# A nanobody at the helices and loops of a pantothenate kinase

On the type II pantothenate kinase from Oceanobacillus, two helices and their neighbouring loops form a surface where hydrophobic side chains sit among polar groups and exposed backbone. A nanobody covered this surface in a ranked series of variants, each compared with the best design so far, called the working design. All structures were predicted, and every effect on binding reflects a calculation on the modelled interface, not a measurement.

Target sequence: MQRIGIDAGGSLIKLAYVERERLHVKTYQYQEKDSIMNWLHMLAPQVHVYGTGGRWQDLSRIIRQSTETVEEFPAIVRGADYLLNKEVGSPKEYILVNIGTGTSIFHVDNGSFERVIGSGIGGGTWMGIGSLLTGNEKSFRELVELSAAGNHLQVDLLVKDIYGEQQAPLIQELTAANFGKLELLKASTHADQLHALTQLIGEVILSLASTVMQSKNVGKVVFIGSTIQGNKPLQDVLTSFQDMLAYEAIFLEMGAYAGAIGAMLE

Starting nanobody: QVQLVESGGGLVQPGGSLRLSCAASGFLLSDYKNIWVRQAPGKGPEWIAYIQNDRPYYRDDSTKGRFTISRDNAKNTLYLQMTSLKPEDTALYYCARVEFGDIMGYYRGPGTQVTVSS

In silico complex, binder last:
Amino acid sequence: MQRIGIDAGGSLIKLAYVERERLHVKTYQYQEKDSIMNWLHMLAPQVHVYGTGGRWQDLSRIIRQSTETVEEFPAIVRGADYLLNKEVGSPKEYILVNIGTGTSIFHVDNGSFERVIGSGIGGGTWMGIGSLLTGNEKSFRELVELSAAGNHLQVDLLVKDIYGEQQAPLIQELTAANFGKLELLKASTHADQLHALTQLIGEVILSLASTVMQSKNVGKVVFIGSTIQGNKPLQDVLTSFQDMLAYEAIFLEMGAYAGAIGAMLE
Amino acid sequence: QVQLVESGGGLVQPGGSLRLSCAASGFLLSDYKNIWVRQAPGKGPEWIAYIQNDRPYYRDDSTKGRFTISRDNAKNTLYLQMTSLKPEDTALYYCARVEFGDIMGYYRGPGTQVTVSS
Repeated sequence: MQRIGIDAGGSLIKLAYVERERLHVKTYQYQEKDSIMNWLHMLAPQVHVYGTGGRWQDLSRIIRQSTETVEEFPAIVRGADYLLNKEVGSPKEYILVNIGTGTSIFHVDNGSFERVIGSGIGGGTWMGIGSLLTGNEKSFRELVELSAAGNHLQVDLLVKDIYGEQQAPLIQELTAANFGKLELLKASTHADQLHALTQLIGEVILSLASTVMQSKNVGKVVFIGSTIQGNKPLQDVLTSFQDMLAYEAIFLEMGAYAGAIGAMLE
Repeated sequence: QVQLVESGGGLVQPGGSLRLSCAASGFLLSDYKNIWVRQAPGKGPEWIAYIQNDRPYYRDDSTKGRFTISRDNAKNTLYLQMTSLKPEDTALYYCARVEFGDIMGYYRGPGTQVTVSS
């Protein structure tokens, strides 16, 4: 093992390395940074560290090994392309949606990329509002489990709730206003509220991605980021419009590690 | 009033061909993403092909090489040319205009039935 990629993001530290031709990935909280230093010292004393992410400069100051700084967006795209090639066979052109604390949407074309749009709506919003709704006592996994147990139809106002069945059946079931069933909100459960939050976040992200898909005339969309990993309800929202809008959603198994992987591959 | 009307479906033998038409009124097809979608009995909808910015796009693996989408801007009509038809192509075929983010901007026609049987 001669190279390690580190992505020092806003909330998490992620590592990637290859050992005996196998990709390994690790996640740490910032409170655990001494554990990272001990791991590097004991298991990889001669490694060259490639780092990226907004908090990399601070983390790099305590690393004893040689280091190199890698630009964040190129690292994310390079890591995503690497993973996509391993799982699917590397399409030449696609839309990449990175759902981290916020959301970044890229157009990737034959190795080149452009960051087309960014949004503050993302995993930070999902965690923040989810925590407020449930009293700040739930982990990411517990919020996902609540979301999966809920029914957003108890919270969201649908097209059919306003216009009856005058529209085609597919249109009738579309959301007209997220959290718009005001008369039912007091009786709604935390699970229903979390499912509605997940629907809201997914619909906003997909609305942005759809605009980029239309602008670039691209129908393949690759979703990555920590917010999606292990979040079936969110993945379901992001796929639920595939046949209405004519796109193909692709989720990468190790997509949360794209930045660390891309840094490693510099 | 926005309207989409499909035609050209019917009964055809395996290996045969059909050309579906979708006549649009109340808007210009050239201003929107135009999609052909099919729904087989007991299955969910499946998009087949779309045109956007004058470029066609096809869903790989199901109809590759057998179906061709085209548009005549002067007649404001969308087409789906189907060849080498198979029994599994039996479905209700409809065209749609889509704009995500404007829920009232999604329109589809009633569809035209295609049945592939001997």

Residues are numbered sequentially along each chain, without an antibody numbering scheme.

## CDR3 and its surroundings

The first variant, M to W at position 104 in CDR3, was predicted to diminish binding. The methionine had rested against the target's Y163. With tryptophan, the nanobody could not be placed reliably, so a poor fit for the large, rigid ring was only a possible explanation.

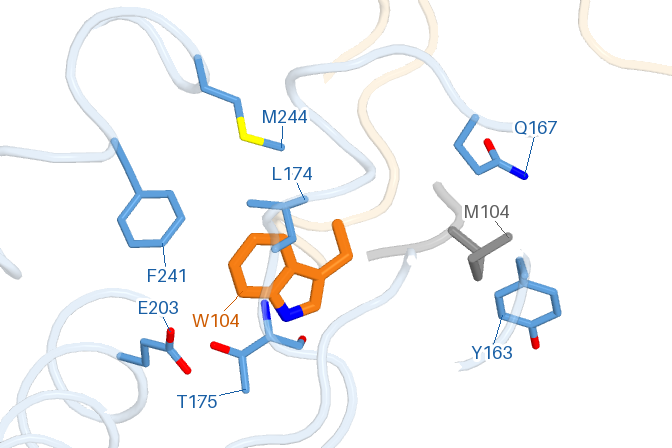
M to W at position 104, overlaid on the earlier pose near Y163, L174 and T175, with the old side chain gray, the new one orange and target residues blue. Each close-up shows one of several predicted models, with close polar atoms joined by dashes; the text counts only contacts that most of the models share.

Combining Q to A at position 52 in CDR2 with Y to L at position 106 in CDR3 was strongly disfavored by the calculation. Q52 had hydrogen-bonded to the backbone of the target's Q214, while Y106 had lain against target residues I171 and M244. No dependable complex emerged, and neither mutation could be blamed alone.

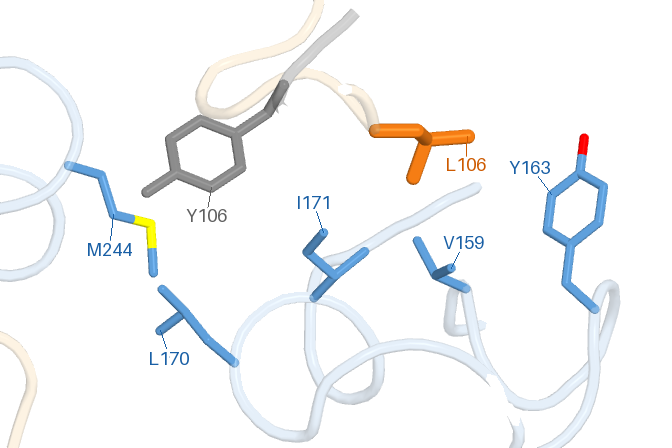
Y to L at position 106, near the target's L170, I171 and M244.

Changing F to W at position 100 in CDR3 left predicted binding about the same. Both rings touched the target's S207, S210, F241 and L245. Tryptophan added a hydrogen bond to S207 but lost contact with target L206, and the nanobody's M104 left target Y163. Gains and losses may have cancelled, and the starting sequence remained the working design.

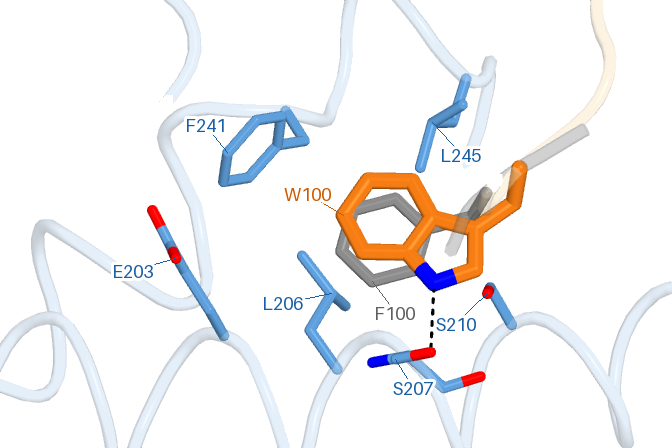
F to W at position 100, among the target's S207, S210, F241 and L245.

The mutation F to A at position 100 was predicted to boost binding. Alanine gave up the ring's contacts, instead touching the target's Q214 and hydrogen-bonding to it through its own backbone. The nanobody's G101 backbone also bonded to target S210, and its Q52 to target N217. A small side chain probably let the loop's backbone approach the polar face of the helix. A100 was carried forward.

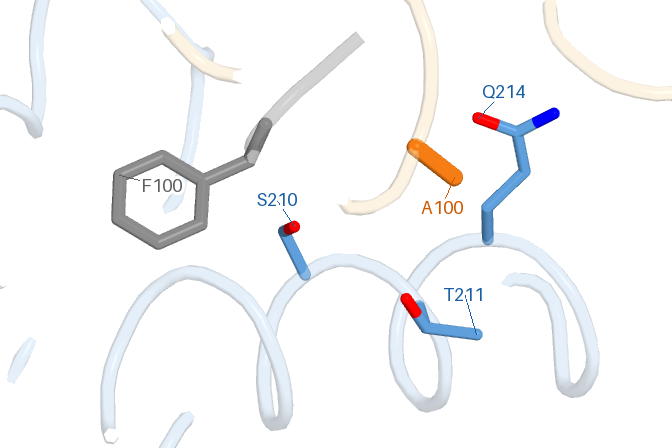
F to A at position 100, with the old nanobody overlaid on the new pose beside the target's S210, T211 and Q214.

## CDR2 at the helix ends

The calculation strongly disfavored Y to D at position 50 together with R to Q at position 59. Aspartate still touched the target's A246, but glutamine could not keep the salt bridge to target D243, and the nanobody's I35 lost its contacts with target L245 and A246. Removing a positive charge and adding a negative one near an acidic residue plausibly hurt, though the mutations were not tested separately.

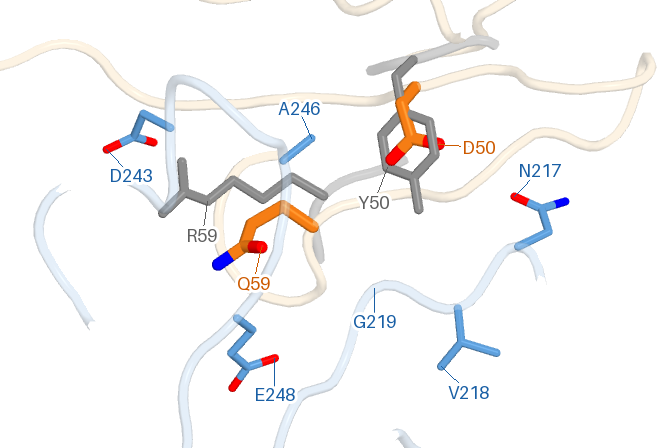
Y to D at position 50 and R to Q at position 59, near the target's D243, A246 and E248.

Next came Q to K at position 52, which was predicted to diminish binding. Glutamine had hydrogen-bonded to the target's N217 and the backbone of M213 and Q214. Lysine stayed in contact but made none of these bonds, and the nanobody's A100 lost its bond to Q214. The site seemed to suit an amide, which can both donate and accept hydrogen bonds.

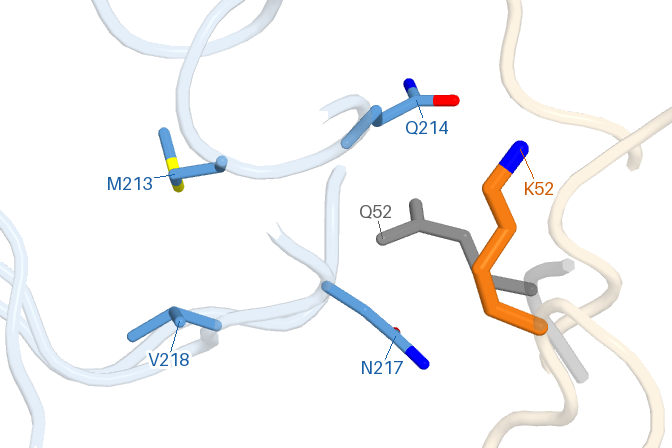
Q to K at position 52, beside the target's M213, Q214 and N217.

## The target's loops

With Y to R at position 106, binding was predicted to diminish sharply. Tyrosine had leaned on the target's M244, whereas the arginine variant had no trustworthy placement. A charged group may have been a poor match for these hydrophobic surroundings.

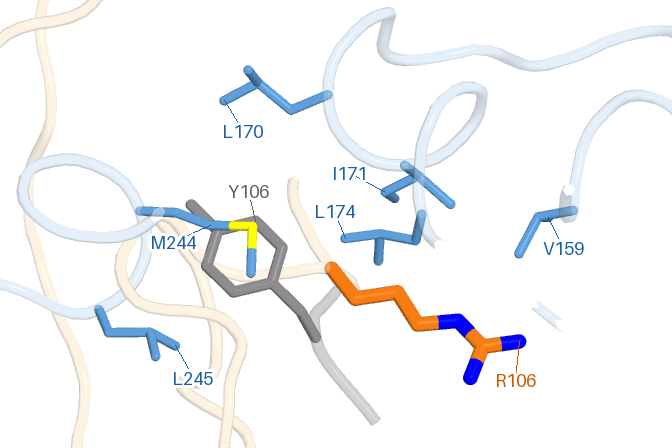
Y to R at position 106, overlaid on the earlier pose near the target's L170, I171 and M244.

Another substitution, Y to W at position 106, was disfavored by the calculation. Tryptophan touched the target's I171 and M244 and even hydrogen-bonded to the M244 backbone. Elsewhere, however, the nanobody's K33 lost its bond to target A246, and its V98 parted from target L245. Accommodating the larger ring may have cost more than it gained.

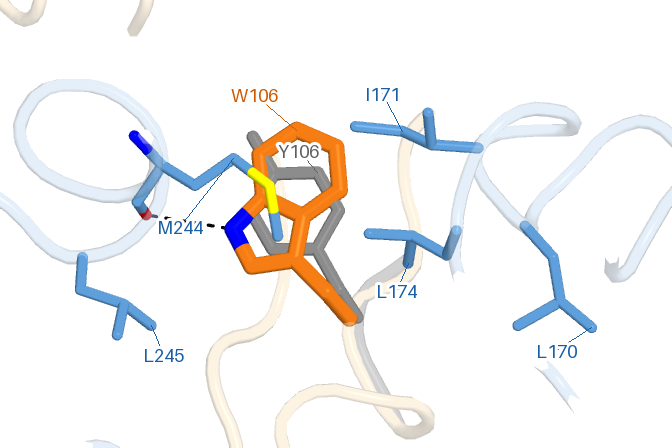
Y to W at position 106, beside the target's I171, M244 and L245.

Pairing Y to R at position 57 in CDR2 with M to R at position 104 was predicted to boost binding. M104 had been touching the target's A176. R104 lay against target L174 and T175, hydrogen-bonded to the side chain and backbone of T175, and formed a salt bridge with E203. R57 only grazed target E93 and N217, losing the tyrosine's bond to the N217 backbone. The contacts suggested that R104 contributed more, but this variant did not isolate it. Both mutations entered the working design.

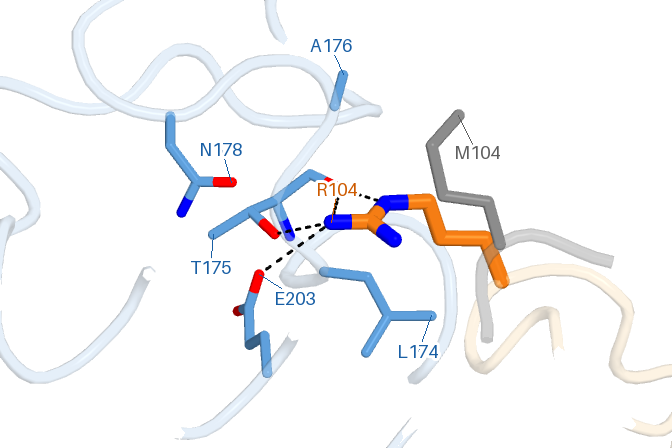
M to R at position 104, near the target's L174, T175 and E203.

## Across the three CDRs

In CDR1, D to N at position 31 made no appreciable difference to predicted binding. Neither residue had a lasting contact with the target, which probably explained why removing the charge mattered little. D31 stayed.

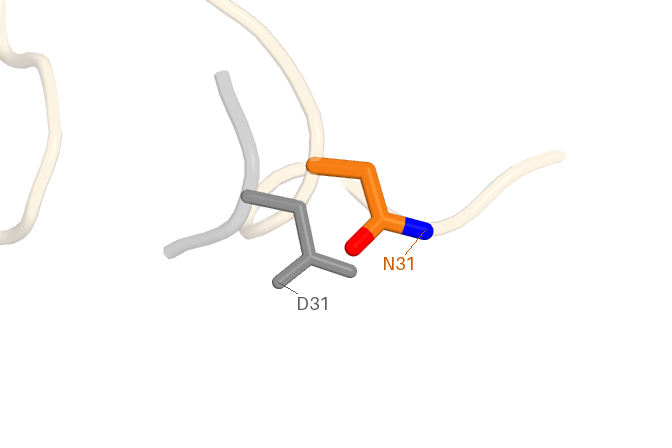
D to N at position 31, with no target residue close enough to be drawn.

A variant carrying I to L at position 35 in CDR1 and Y to D at position 106 was disfavored by the calculation. Isoleucine had sat against the target's L245 and A246, while leucine only brushed that region. D106 touched target L170 and I171 and made a backbone hydrogen bond with P169, but left M244. Looser hydrophobic packing at either position could have been responsible.

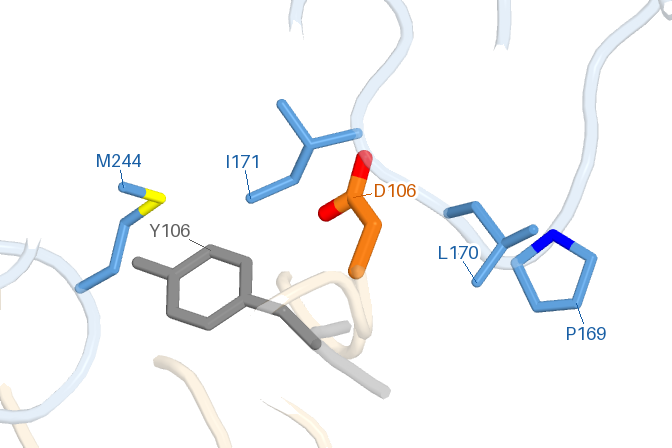
Y to D at position 106, near the target's P169, L170, I171 and M244.

Changing A to V at position 100 was predicted to diminish binding. Valine still touched the target's Q214, but the backbone hydrogen bond to it disappeared, as did the bond from the nanobody's G101 to target S210. Even this modest, branched side chain apparently held the loop away from the helix.

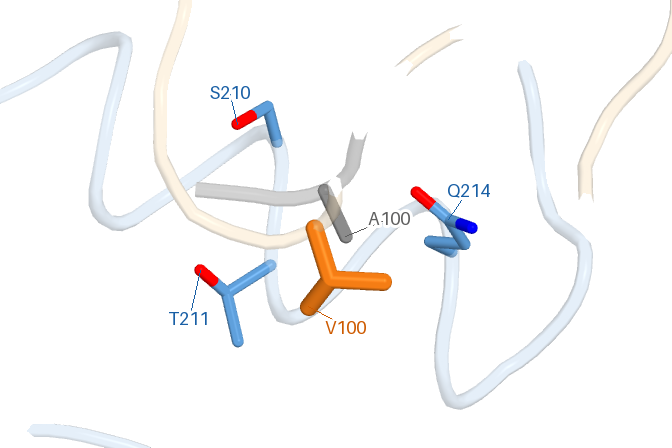
A to V at position 100, beside the target's S210, T211 and Q214.

The calculation was indifferent to Y to F at position 50. Removing the hydroxyl cost a hydrogen bond to the backbone of the target's G219, but the ring stayed against A246, and the nanobody's D60 gained a salt bridge with target K220. The hydroxyl appeared dispensable, although the working design kept Y50.

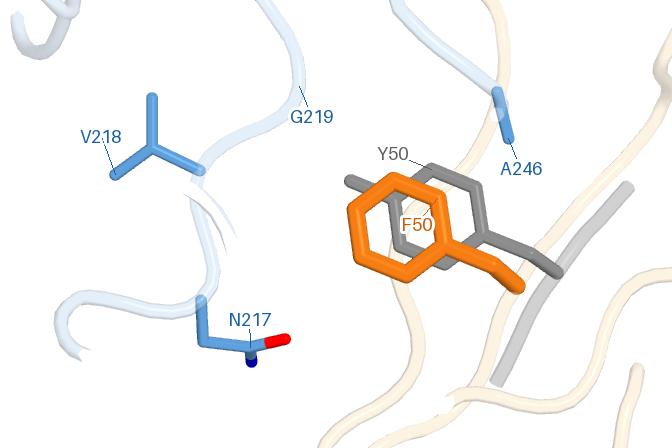
Y to F at position 50, near the target's G219 and A246.

## Along the helix from E203 to Q214

Predicted binding also held steady with I to F at position 103 in CDR3. Isoleucine had touched the target's E203 and F241, while phenylalanine spread across L206, S207, F241 and L245. The nanobody's R104, however, lost its salt bridge and its bond to the side chain of target T175, perhaps offsetting the broader packing. I103 was retained.

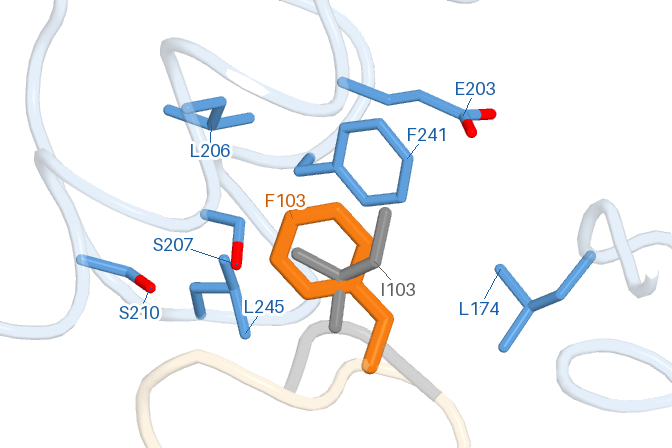
I to F at position 103, among the target's E203, L206, S207, F241 and L245.

The mutation R to I at position 104 was heavily disfavored by the calculation. Isoleucine barely reached the target's loop, and the salt bridge to E203 and the hydrogen bonds to T175 were gone. Since the previous variant had tolerated losing the salt bridge, arginine's value probably lay in its combination of reach, packing and polar contacts.

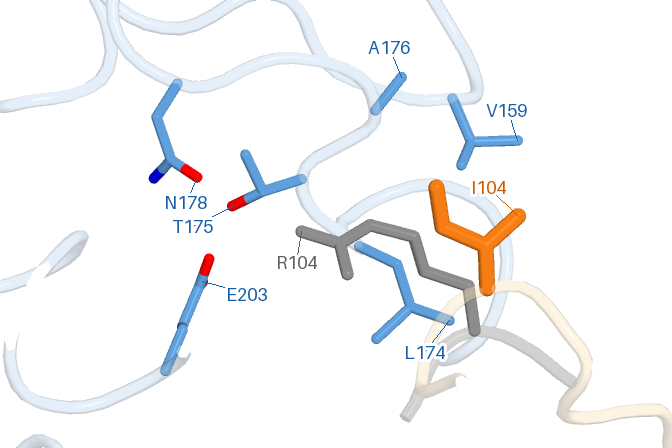
R to I at position 104, near the target's L174, T175, A176 and E203.

Together, A to S at position 100 and I to L at position 103 left predicted binding essentially unchanged. Serine touched the target's Q214 without alanine's backbone bond, while leucine kept the contacts with target E203 and F241 and added S207. The nanobody's G101 still bonded to target S210, consistent with serine being small enough. Neither mutation was carried forward.

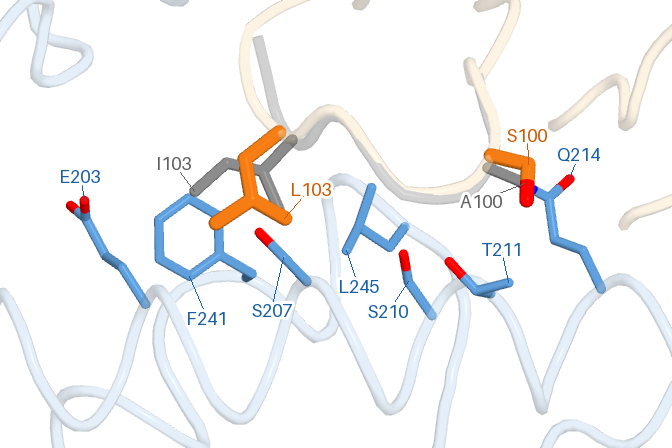
A to S at position 100 and I to L at position 103, near the target's E203, S207, Q214 and F241.

The calculation favored Q to N at position 52. Asparagine kept the hydrogen bond to the backbone of the target's Q214 and bonded to N217 through its side chain, where glutamine had used its backbone. The nanobody's N53 gained its own bond to the Q214 backbone, although its Y50 lost the bond to target G219. The shorter amide may have drawn CDR2 closer to the helix end. N52 joined the working design.

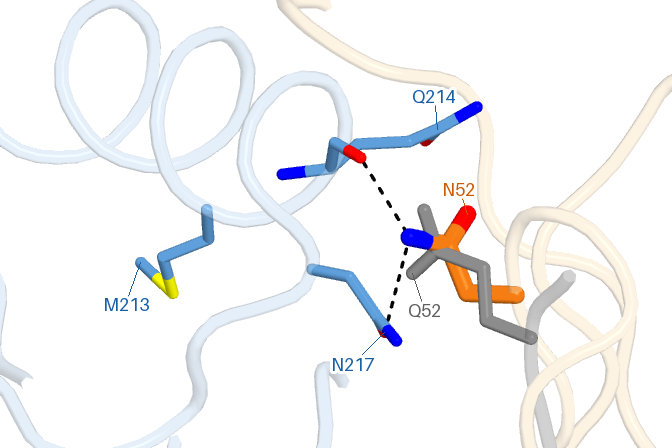
Q to N at position 52, beside the target's M213, Q214 and N217.

## The whole interface

The best design overall carried Q to N at position 52, Y to R at position 57, F to A at position 100 and M to R at position 104. The calculation strongly favored it over the start and modelled its interface with confidence.

Final nanobody: QVQLVESGGGLVQPGGSLRLSCAASGFLLSDYKNIWVRQAPGKGPEWIAYINNDRPRYRDDSTKGRFTISRDNAKNTLYLQMTSLKPEDTALYYCARVEAGDIRGYYRGPGTQVTVSS

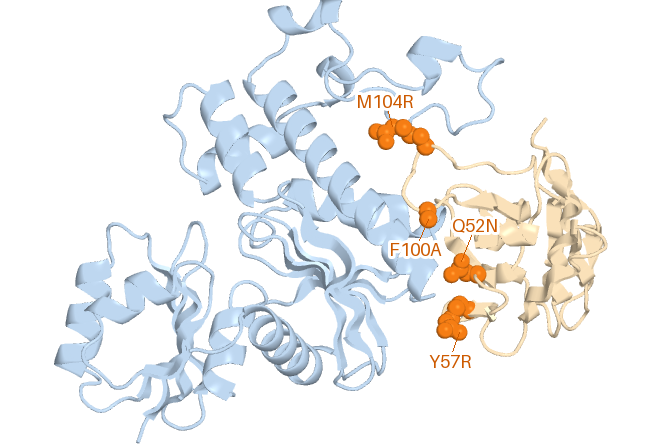
The final complex, with the target pale blue, the nanobody pale orange and the side chains that differ from the start as orange spheres.

The predictions favored a binder that held the target's D243 to A246 stretch with both charge and packing. On the nanobody, R59 supplied a salt bridge, K33 bonded to exposed backbone, and I35, P45, W47, Y50 and V98 provided packing, with phenylalanine serving about as well at position 50. Around target Q214, the preference was for a short amide at binder position 52 and a small residue at 100, which seemed to free the CDR3 backbone to bond with the helix. Position 103 accepted several hydrophobic side chains against target F241, arginine at 104 spanned target T175 and E203, and tyrosine fared best at 106 against target M244.

The same predictions argued against lysine at binder position 52, branched or aromatic residues at 100, tryptophan or isoleucine at 104, and arginine or tryptophan at 106, as well as an acid at 50 combined with the loss of R59. Larger rings often added local contacts without improving predicted binding, so each mutation was best judged by what it did to the rest of the interface too.